Antibody Fv variants against Serratia proteamaculans acylphosphatase

The target is acylphosphatase from Serratia proteamaculans.

Target sequence: MTQVCIAAYVYGVVQGVGFRYNTQHQATALGLSGYARNLDDGSVEVLACGEQPQVDKLVEWLKNGGPRSARVDRVLVEPRGAADFQGFSIRY

Starting Fv, numbered sequentially along each chain: VH: QVQLVQSGAEVKKPGSSVKVSCKASGGSIKYQAISWVRQAPGQGLEYLGYILLVRNKRNYNEKFKGRVTITADKSTSTAYMELSSLRSEDTAVYYCARRWGQYIHPPGSMDVWGQGTMVTVSS VL: DVVMTQSPLSLPVTLGQPASISCRSSQSLLDFLDENQLNWFQQRPGQSPRRLIYKASNRASGVPDRFSGSGSGTDFTLKISRVEAEDVGVYYCMQSVQSPVTFGQGTKLEIK

Modelled complex:
């Protein structure tokens, strides 16, 4: 069974509000691997790998606003090549 | 609700250039992909390219061999398409369209269209 | 380039009767999230194109429920359950899974 890997770029009020931590919790509960990382433009990069339905659920959660502490204005997604991550981490 | 308003019709000579504007109202183009599509008289639709400012992404149909340049100005919410080295077969209505979807490349469907700009190239 | 082929290219229809337009692609239109990136547009005479259907089967906002889309992979269909006078125009399918975006040739719907 081939894993799906995607990068989601989340724009809005998403840094300094616990967004990466909450995304890590959500992704871990979905069995996804990858990372969440703040970018210099104020967005968060969410790289997620796993089963297609679980990746879809994470993307929908992000599009629906993510954690209540954030304001998500836009989520943009692109495919990424397969990669092996151990769990879902926060990157700096 | 987003609306796209384009600049007016133009008559051009072969070898010249045209620059068509597309102003978005009711929303910022910062997060939107704006595509350009043309339609020659009595013909179908032909894709030219798109711009997505927030990801610094531009893509052009290779058919035009660098004759097309697509730009945008965030402060005025206006996208531009410039077509150089005009030929008579470039006579067409040029549309801008917003691409709304979750993907960077290719962006999603064309959910809002401008009114079109007639460009006539004749000697 | 993904080639999009529509059938028929000319579609005379009696008012109130159903209409069906086929669109076939040279490659699968399933994207990396398993969604069919097939779109249908209507262009009324003298007007800009208007989106009818996105992702093969989702009706765009403000589009009457007599319009429906179906299909997956490479074979897609647009149906109009009861044709009305305002449905006259040209219908295009479009794939948005690969660059360049490509359109079908168009199907001209006319009232006979």
């Amino acid at each position: 069974m081939t894993q799906v890997c995607i990068a989601a770029y989340v724009y809005g009020v998403v840094q300094g509000v616990g967004f990466r931590y909450n995304t890590q919790h959500q992704a871990t509960a979905l069995g996804l691997s990858g990372y969440a990382r703040n970018l210099d433009d104020g967005s968060v990069e969410v790289l997620a790998c796993g089963e297609q339905p679980q990746v879809d659920k994470l993307v929908e959660w992000l599009k629906n606003g993510g954690p209540r502490s954030a304001r998500v204005d836009r989520v943009l997604v692109e495919p990424r090549g397969a990669a092996d991550f151990q769990g879902f981490s926060i990157r700096y | 609700q987003v609306q796209l308003v384009q600049s007016g019709a133009e008559v051009k000579k072969p070898g010249s250039s045209v620059k068509v504007s597309c102003k978005a109202s009711g929303g910022s183009i910062k997060y939107q992909a704006i595509s350009w599509v043309r339609q020659a008289p009595g013909q179908g639709l032909e894709y030219l390219g798109y711009i997505l400012l927030v990801r610094n992404k531009r893509n052009y149909n290779e058919k035009f061999k660098g004759r097309v340049t697509i730009t945008a100005d965030k402060s005025t919410s206006t996208a531009y398409m410039e077509l150089s080295s005009l030929r008579s077969e470039d006579t067409a209505v040029y549309y801008c369209a917003r691409r709304w979807g979750q993907y960077i490349h290719p962006p999603g469907s064309m959910d809002v269209w401008g009114q079109g700009t007639m460009v006539t190239v004749s000697s | 380039d993904v080639v999009m082929t529509q059938s028929p290219l000319s579609l005379p229809v009696t008012l109130g009767q159903p209409a069906s337009i086929s669109c076939r692609s040279s490659q699968s239109l399933l994207d990396f999230l398993d969604e069919n990136q097939l779109n249908w547009f209507q262009q009324r005479p003298g007007q800009s194109p208007r989106r009818l259907i996105y992702k093969a089967s989702n009706r765009a906002s403000g589009v009457p429920d007599r319009f429906s889309g179906s299909g997956s992979g490479t074979d897609f269909t647009l149906k109009i359950s009861r044709v009305e006078a305002e449905d006259v125009g040209v219908y295009y399918c479009m794939q948005s899974v690969q660059s360049p975006v490509t359109f079908g040739q168009g199907t001209k719907l006319e009232i006979k």

All structures and binding outcomes here are computed predictions, untested by experiment.

Mutant 1 is heavy I104V + light F32I. Heavy I104 lies against target Y9, L76, V77 and E78 and pairs with the V77 backbone, while light F32 covers target I6, V77, E78 and P79. The combination is predicted to be tolerated, without gain, so the start remains the running best. The valine keeps the backbone bond but packs only against target L76 and E78. The isoleucine touches target V4 and P79 and hydrogen-bonds through its backbone to Q52, which may offset the lost packing.

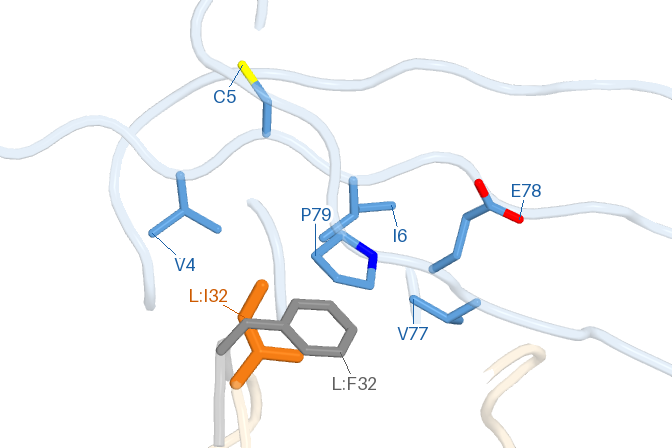
Light F32I, with the old side chain in gray, the new one in orange, and target V4, C5, I6, V77, E78 and P79 in blue. These views use one predicted model apiece and draw its polar contacts as dashes; the text follows the consensus of the predictions, so the two can differ.

Mutant 2 carries heavy I104V alone, trimming a methyl group from the side chain that spans target Y9 and L76 to E78. The prediction is slightly damaging. The valine no longer reaches target Y9, and heavy Q102 loses its hydrogen bond to target K63. Heavy K57 gains a salt bridge to target E78, but heavy R55 and R99 approach target R80 and R74, respectively, and repulsion between these arginines may add to the cost.

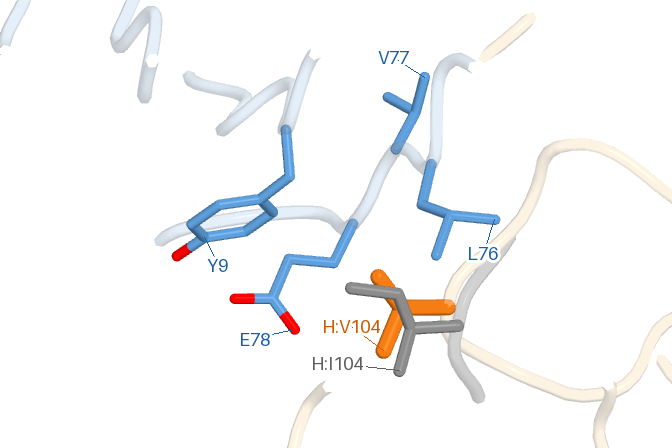
Heavy I104V beside target Y9, L76, V77 and E78.

Mutant 3, heavy Q102D, replaces a CDR-H3 glutamine that hydrogen-bonds to target K63 and pairs with the V77 backbone. Predicted binding is about unchanged. The aspartate preserves the pairing and forms a salt bridge with target K63, while heavy Y31 loses its backbone bond to target R74. The new charge pair may earn little more than it costs to strip of water.

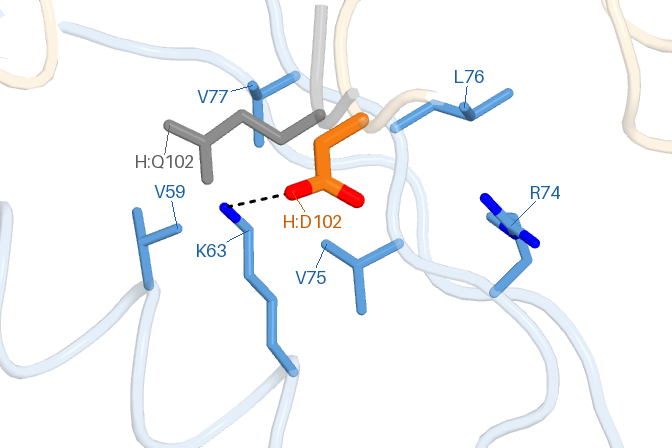
Heavy Q102D among target V59, K63, R74, V75, L76 and V77.

Mutant 4 combines heavy I104V + light L33S. The isoleucine rests on target Y9 and the L76 to E78 strand, whereas the CDR-L1 leucine only grazes target I6, Q52 and D56. Together the edits are predicted to be severely damaging, and the Fv cannot be placed reliably. Since the valine alone costs little, the serine is the likelier cause, perhaps because it removes hydrophobic bulk that supports the loop.

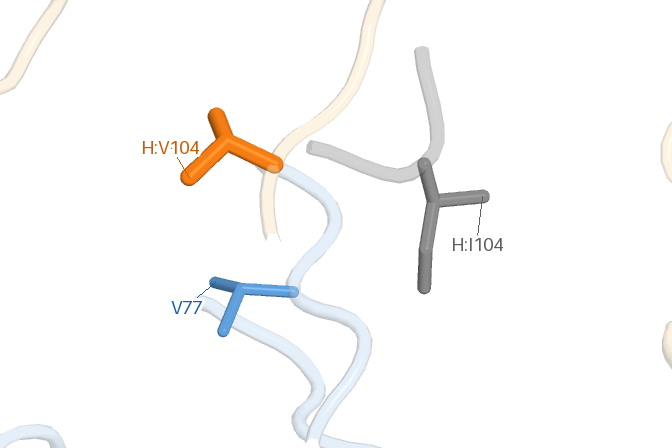
Heavy I104V near target V77, with the earlier binder overlaid on the new pose.

Mutant 5, light L33Y, puts a tyrosine where the leucine brushes target I6, Q52 and D56. This single edit is highly damaging in the prediction. No dependable pose emerges, so contacts cannot explain the loss. The long, hydroxyl-tipped ring may be hard to fit beside the target's helix.

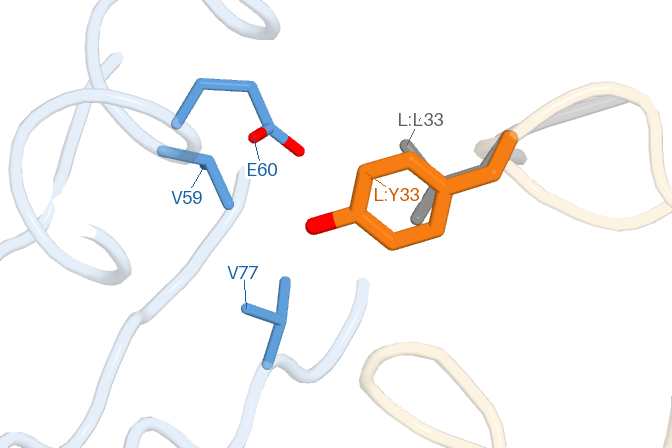
Light L33Y with target V59, E60 and V77, the earlier binder superimposed on the new pose.

Mutant 6 is heavy V54L + light F32I. The CDR-H2 valine sits against target Y11, and the phenylalanine against target I6 and V77 to P79. The pair is predicted to be very damaging, leaving the binding orientation uncertain. Light F32I is tolerated in mutant 1, so suspicion falls on the longer leucine crowding target Y11, though that edit is not tested alone.

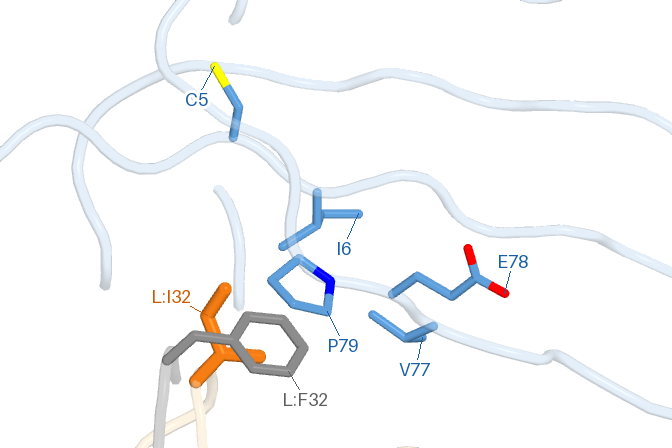
Light F32I beside target C5, I6, V77, E78 and P79.

Mutant 7 joins heavy R55Y + light L33S, changing an arginine that leans on target Y9 and the leucine at the edge of target I6, Q52 and D56. The predicted damage is large, and the complex is too uncertain for its contacts to be read. The serine is shared with mutant 4 and could account for the loss, which leaves the tyrosine's effect unknown.

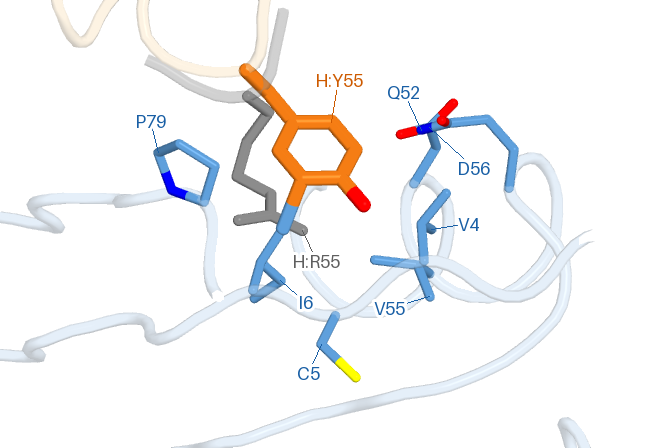
Heavy R55Y with target V4, C5, I6, Q52, V55, D56 and P79, the earlier binder overlaid on the new pose.

Mutant 8, heavy I104Y + light F32M, alters two residues that both touch target V77 and E78, the isoleucine also reaching Y9 and L76 and the phenylalanine I6 and P79. It is predicted to be strongly damaging, with no trustworthy pose. A bulky tyrosine might disrupt the backbone pairing with target V77, but its effect cannot be separated from the methionine's.

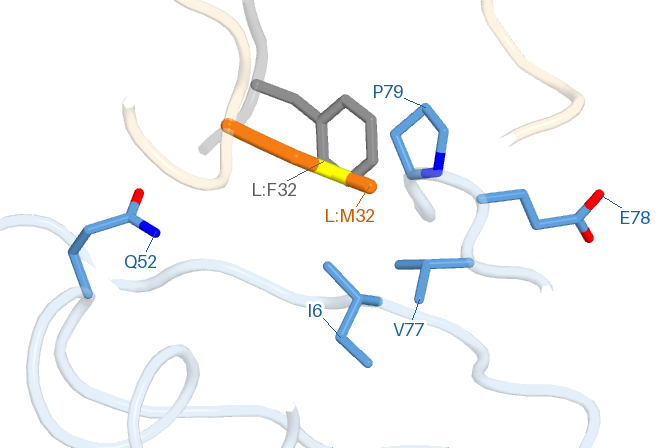
Light F32M among target I6, Q52, V77, E78 and P79.

Mutant 9 introduces heavy Q102W + light L33F. The glutamine bonds to target K63 and the V77 backbone, and the leucine skims target I6, Q52 and D56. The two aromatics are predicted to be tolerated, leaving the running best unchanged. The tryptophan retains the backbone bond and lies against target K63 and V75, while the new phenylalanine meets target D56, V59 and V77. Neighboring light F32 trades target V77 and E78 for V4 and Q52, so gains and losses may cancel.

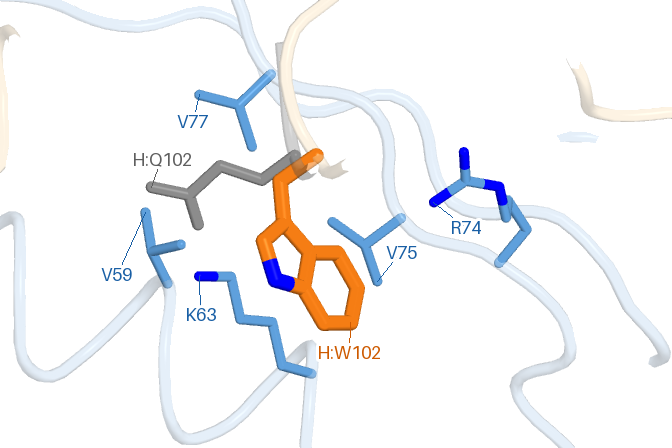
Heavy Q102W beside target V59, K63, R74, V75 and V77.

Mutant 10 is heavy R55M + light L33H, replacing the arginine on target Y9 and the leucine loosely adjoining target I6, Q52 and D56. The computed effect is neutral. Methionine maintains the contact with target Y9, suggesting that an uncharged chain can serve there. Histidine hydrogen-bonds to target Q52 and D56, a gain possibly balanced by light F32 losing its packing on target I6 and V77.

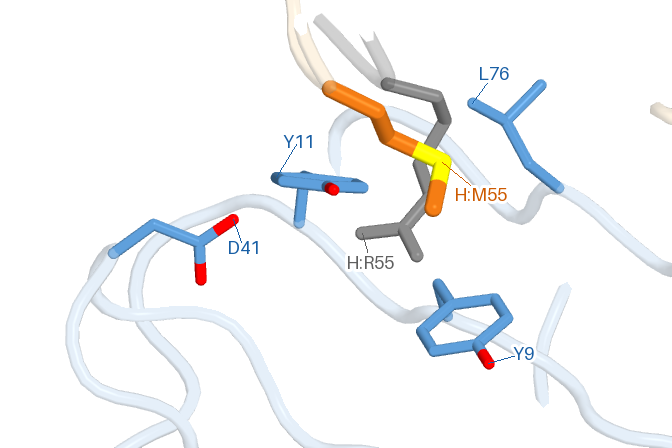
Heavy R55M with target Y9, Y11, D41 and L76.

Mutant 11 carries heavy R99G + heavy I104V. The arginine has no lasting contact with the target, while the isoleucine covers target Y9 and L76 to E78. The pair is predicted to be advantageous and becomes the running best. The glycine makes no steady contact either, and the valine touches target Y9, L76 and E78 with its backbone pairing intact. Comparison with mutant 2 points to the glycine as the source of the gain. It may relieve repulsion from target R74 or let CDR-H3 settle more easily.

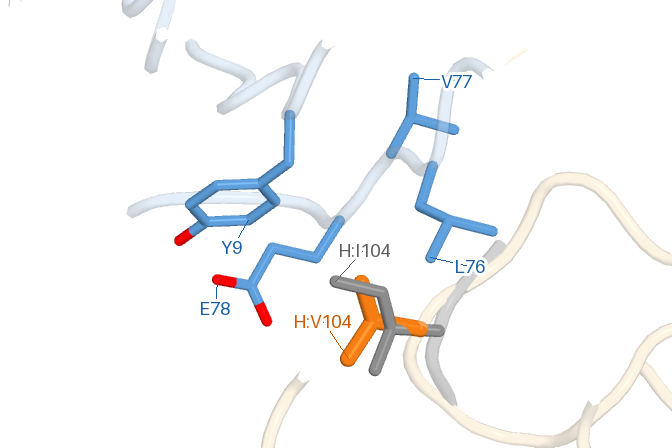
Heavy I104V against target Y9, L76, V77 and E78.

Mutant 12 adds heavy Y31Q + heavy W100Q to that design. Both rings rest on target R74, and the tyrosine also contacts target Y11. The exchange is predicted to be damaging and is dropped. Heavy Q31 still meets target Y11 and makes a backbone bond to R74, but heavy Q100 scarcely reaches that arginine. Losing aromatic cover over its flat, charged end is a plausible cause, although neither edit can be blamed individually.

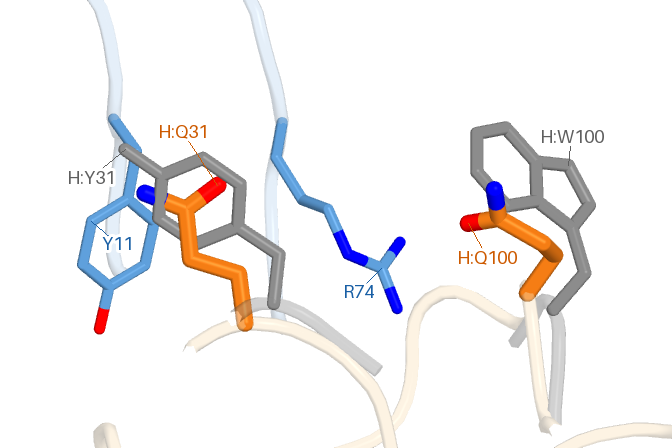
Heavy Y31Q + heavy W100Q beside target Y11 and R74.

Mutant 13 makes light F32I alone. In the running best, the phenylalanine contacts target I6 and V77 to P79, with a backbone bond to Q52. The edit is predicted to be tolerated but brings no gain and is not kept. The isoleucine holds that bond and packs against target V4, I6 and P79, so a branched hydrophobic side chain appears to serve as well as a ring.

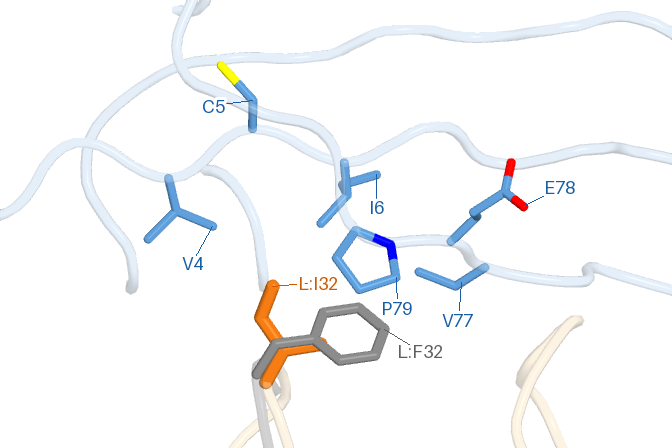
Light F32I among target V4, C5, I6, V77, E78 and P79.

Mutant 14, heavy Q102L, replaces the glutamine that touches and hydrogen-bonds to target K63 and pairs with the V77 backbone. Here the prediction is damaging. The leucine lies against target K63 and R74 but makes neither bond, and heavy W100 loses its packing on target R74. Since the tolerated aspartate and tryptophan both preserve the backbone pairing, its loss is a likelier explanation than the loss of polarity.

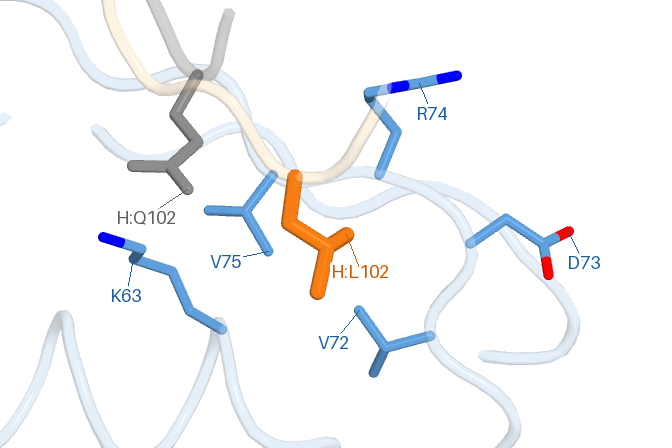
Heavy Q102L with target K63, V72, D73, R74 and V75, the earlier binder superimposed on the new pose.

Mutant 15 combines light F32I + light L33F. The old phenylalanine covers target I6 and V77 to P79, while the leucine only brushes target Q52, D56 and V77. Predicted to be slightly advantageous, this becomes the running best. Light I32 keeps the backbone bond to target Q52 and the contact with P79, and light F33 settles against target D56, V59 and V77. With light F32I neutral alone, the modest gain probably comes from the new ring filling space beside the helix.

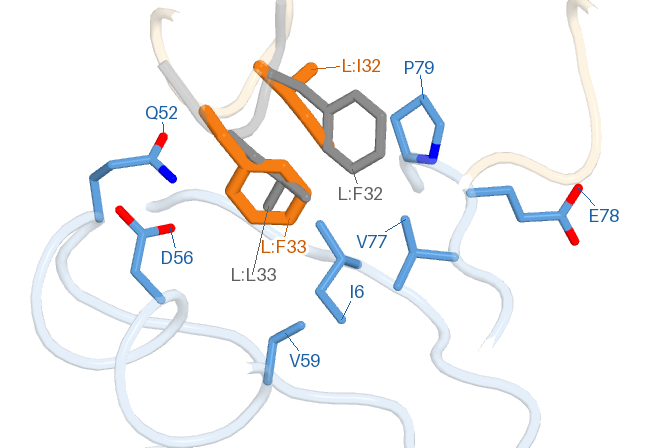
Light F32I + light L33F with target I6, Q52, D56, V59, V77, E78 and P79.

Mutant 16, light E35K, reverses the charge of a CDR-L1 residue that has no persistent target contact. The reversal is predicted to be advantageous and is carried forward. The lysine only just reaches target D56. Elsewhere, heavy R55 gains a hydrogen bond to target Y9, and light F33 shifts from target V59 to V55. So faint a direct contact explains little, but a positive charge probably suits the helix bearing target D56 and E60 better than a negative one.

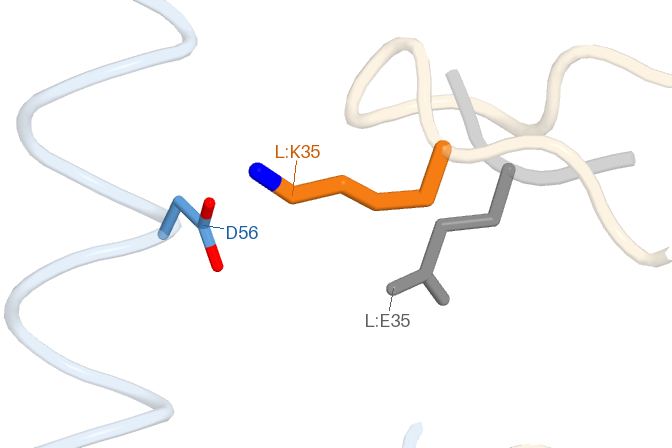
Light E35K near target D56.

The best design overall is mutant 16, which carries heavy R99G + heavy I104V + light F32I + light L33F + light E35K. Its predicted binding is far better than that of the start, and its interface is modelled with confidence.

Final sequence: VH: QVQLVQSGAEVKKPGSSVKVSCKASGGSIKYQAISWVRQAPGQGLEYLGYILLVRNKRNYNEKFKGRVTITADKSTSTAYMELSSLRSEDTAVYYCARGWGQYVHPPGSMDVWGQGTMVTVSS VL: DVVMTQSPLSLPVTLGQPASISCRSSQSLLDIFDKNQLNWFQQRPGQSPRRLIYKASNRASGVPDRFSGSGSGTDFTLKISRVEAEDVGVYYCMQSVQSPVTFGQGTKLEIK

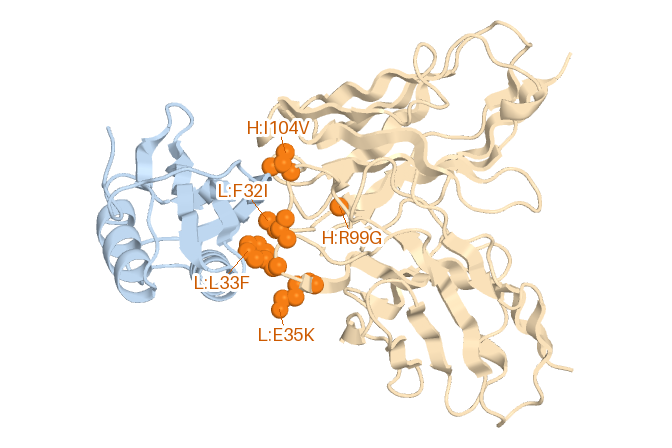
The whole final complex, with the target in pale blue, the binder in pale orange and the side chains that differ from the start as orange spheres.

The predictions favor a binder that lays CDR-H3 along the target strand from R74 to E78, with heavy 102 and 104 pairing with the target V77 backbone. Heavy 102 accepts glutamine, aspartate or, in the one pairing tried, tryptophan. Heavy 104 suits isoleucine or valine, the latter doing best with glycine in place of arginine at heavy 99. Aromatics at heavy 31 and 100 are favored, as a pair, over target R74. A compact valine at heavy 54 covers target Y11, and a long side chain at heavy 55 covers target Y9.

On the light chain, the predictions favor a hydrophobic residue at 32 against target P79, phenylalanine by a small margin at 33 against the helix, and lysine over glutamate at 35 near target D56. They argue against tyrosine at light 33, leucine at heavy 102 and glutamines in place of both rings on target R74. Serine at light 33, leucine at heavy 54 and tyrosine at heavy 104 are also best avoided, though the evidence against them comes only from paired edits.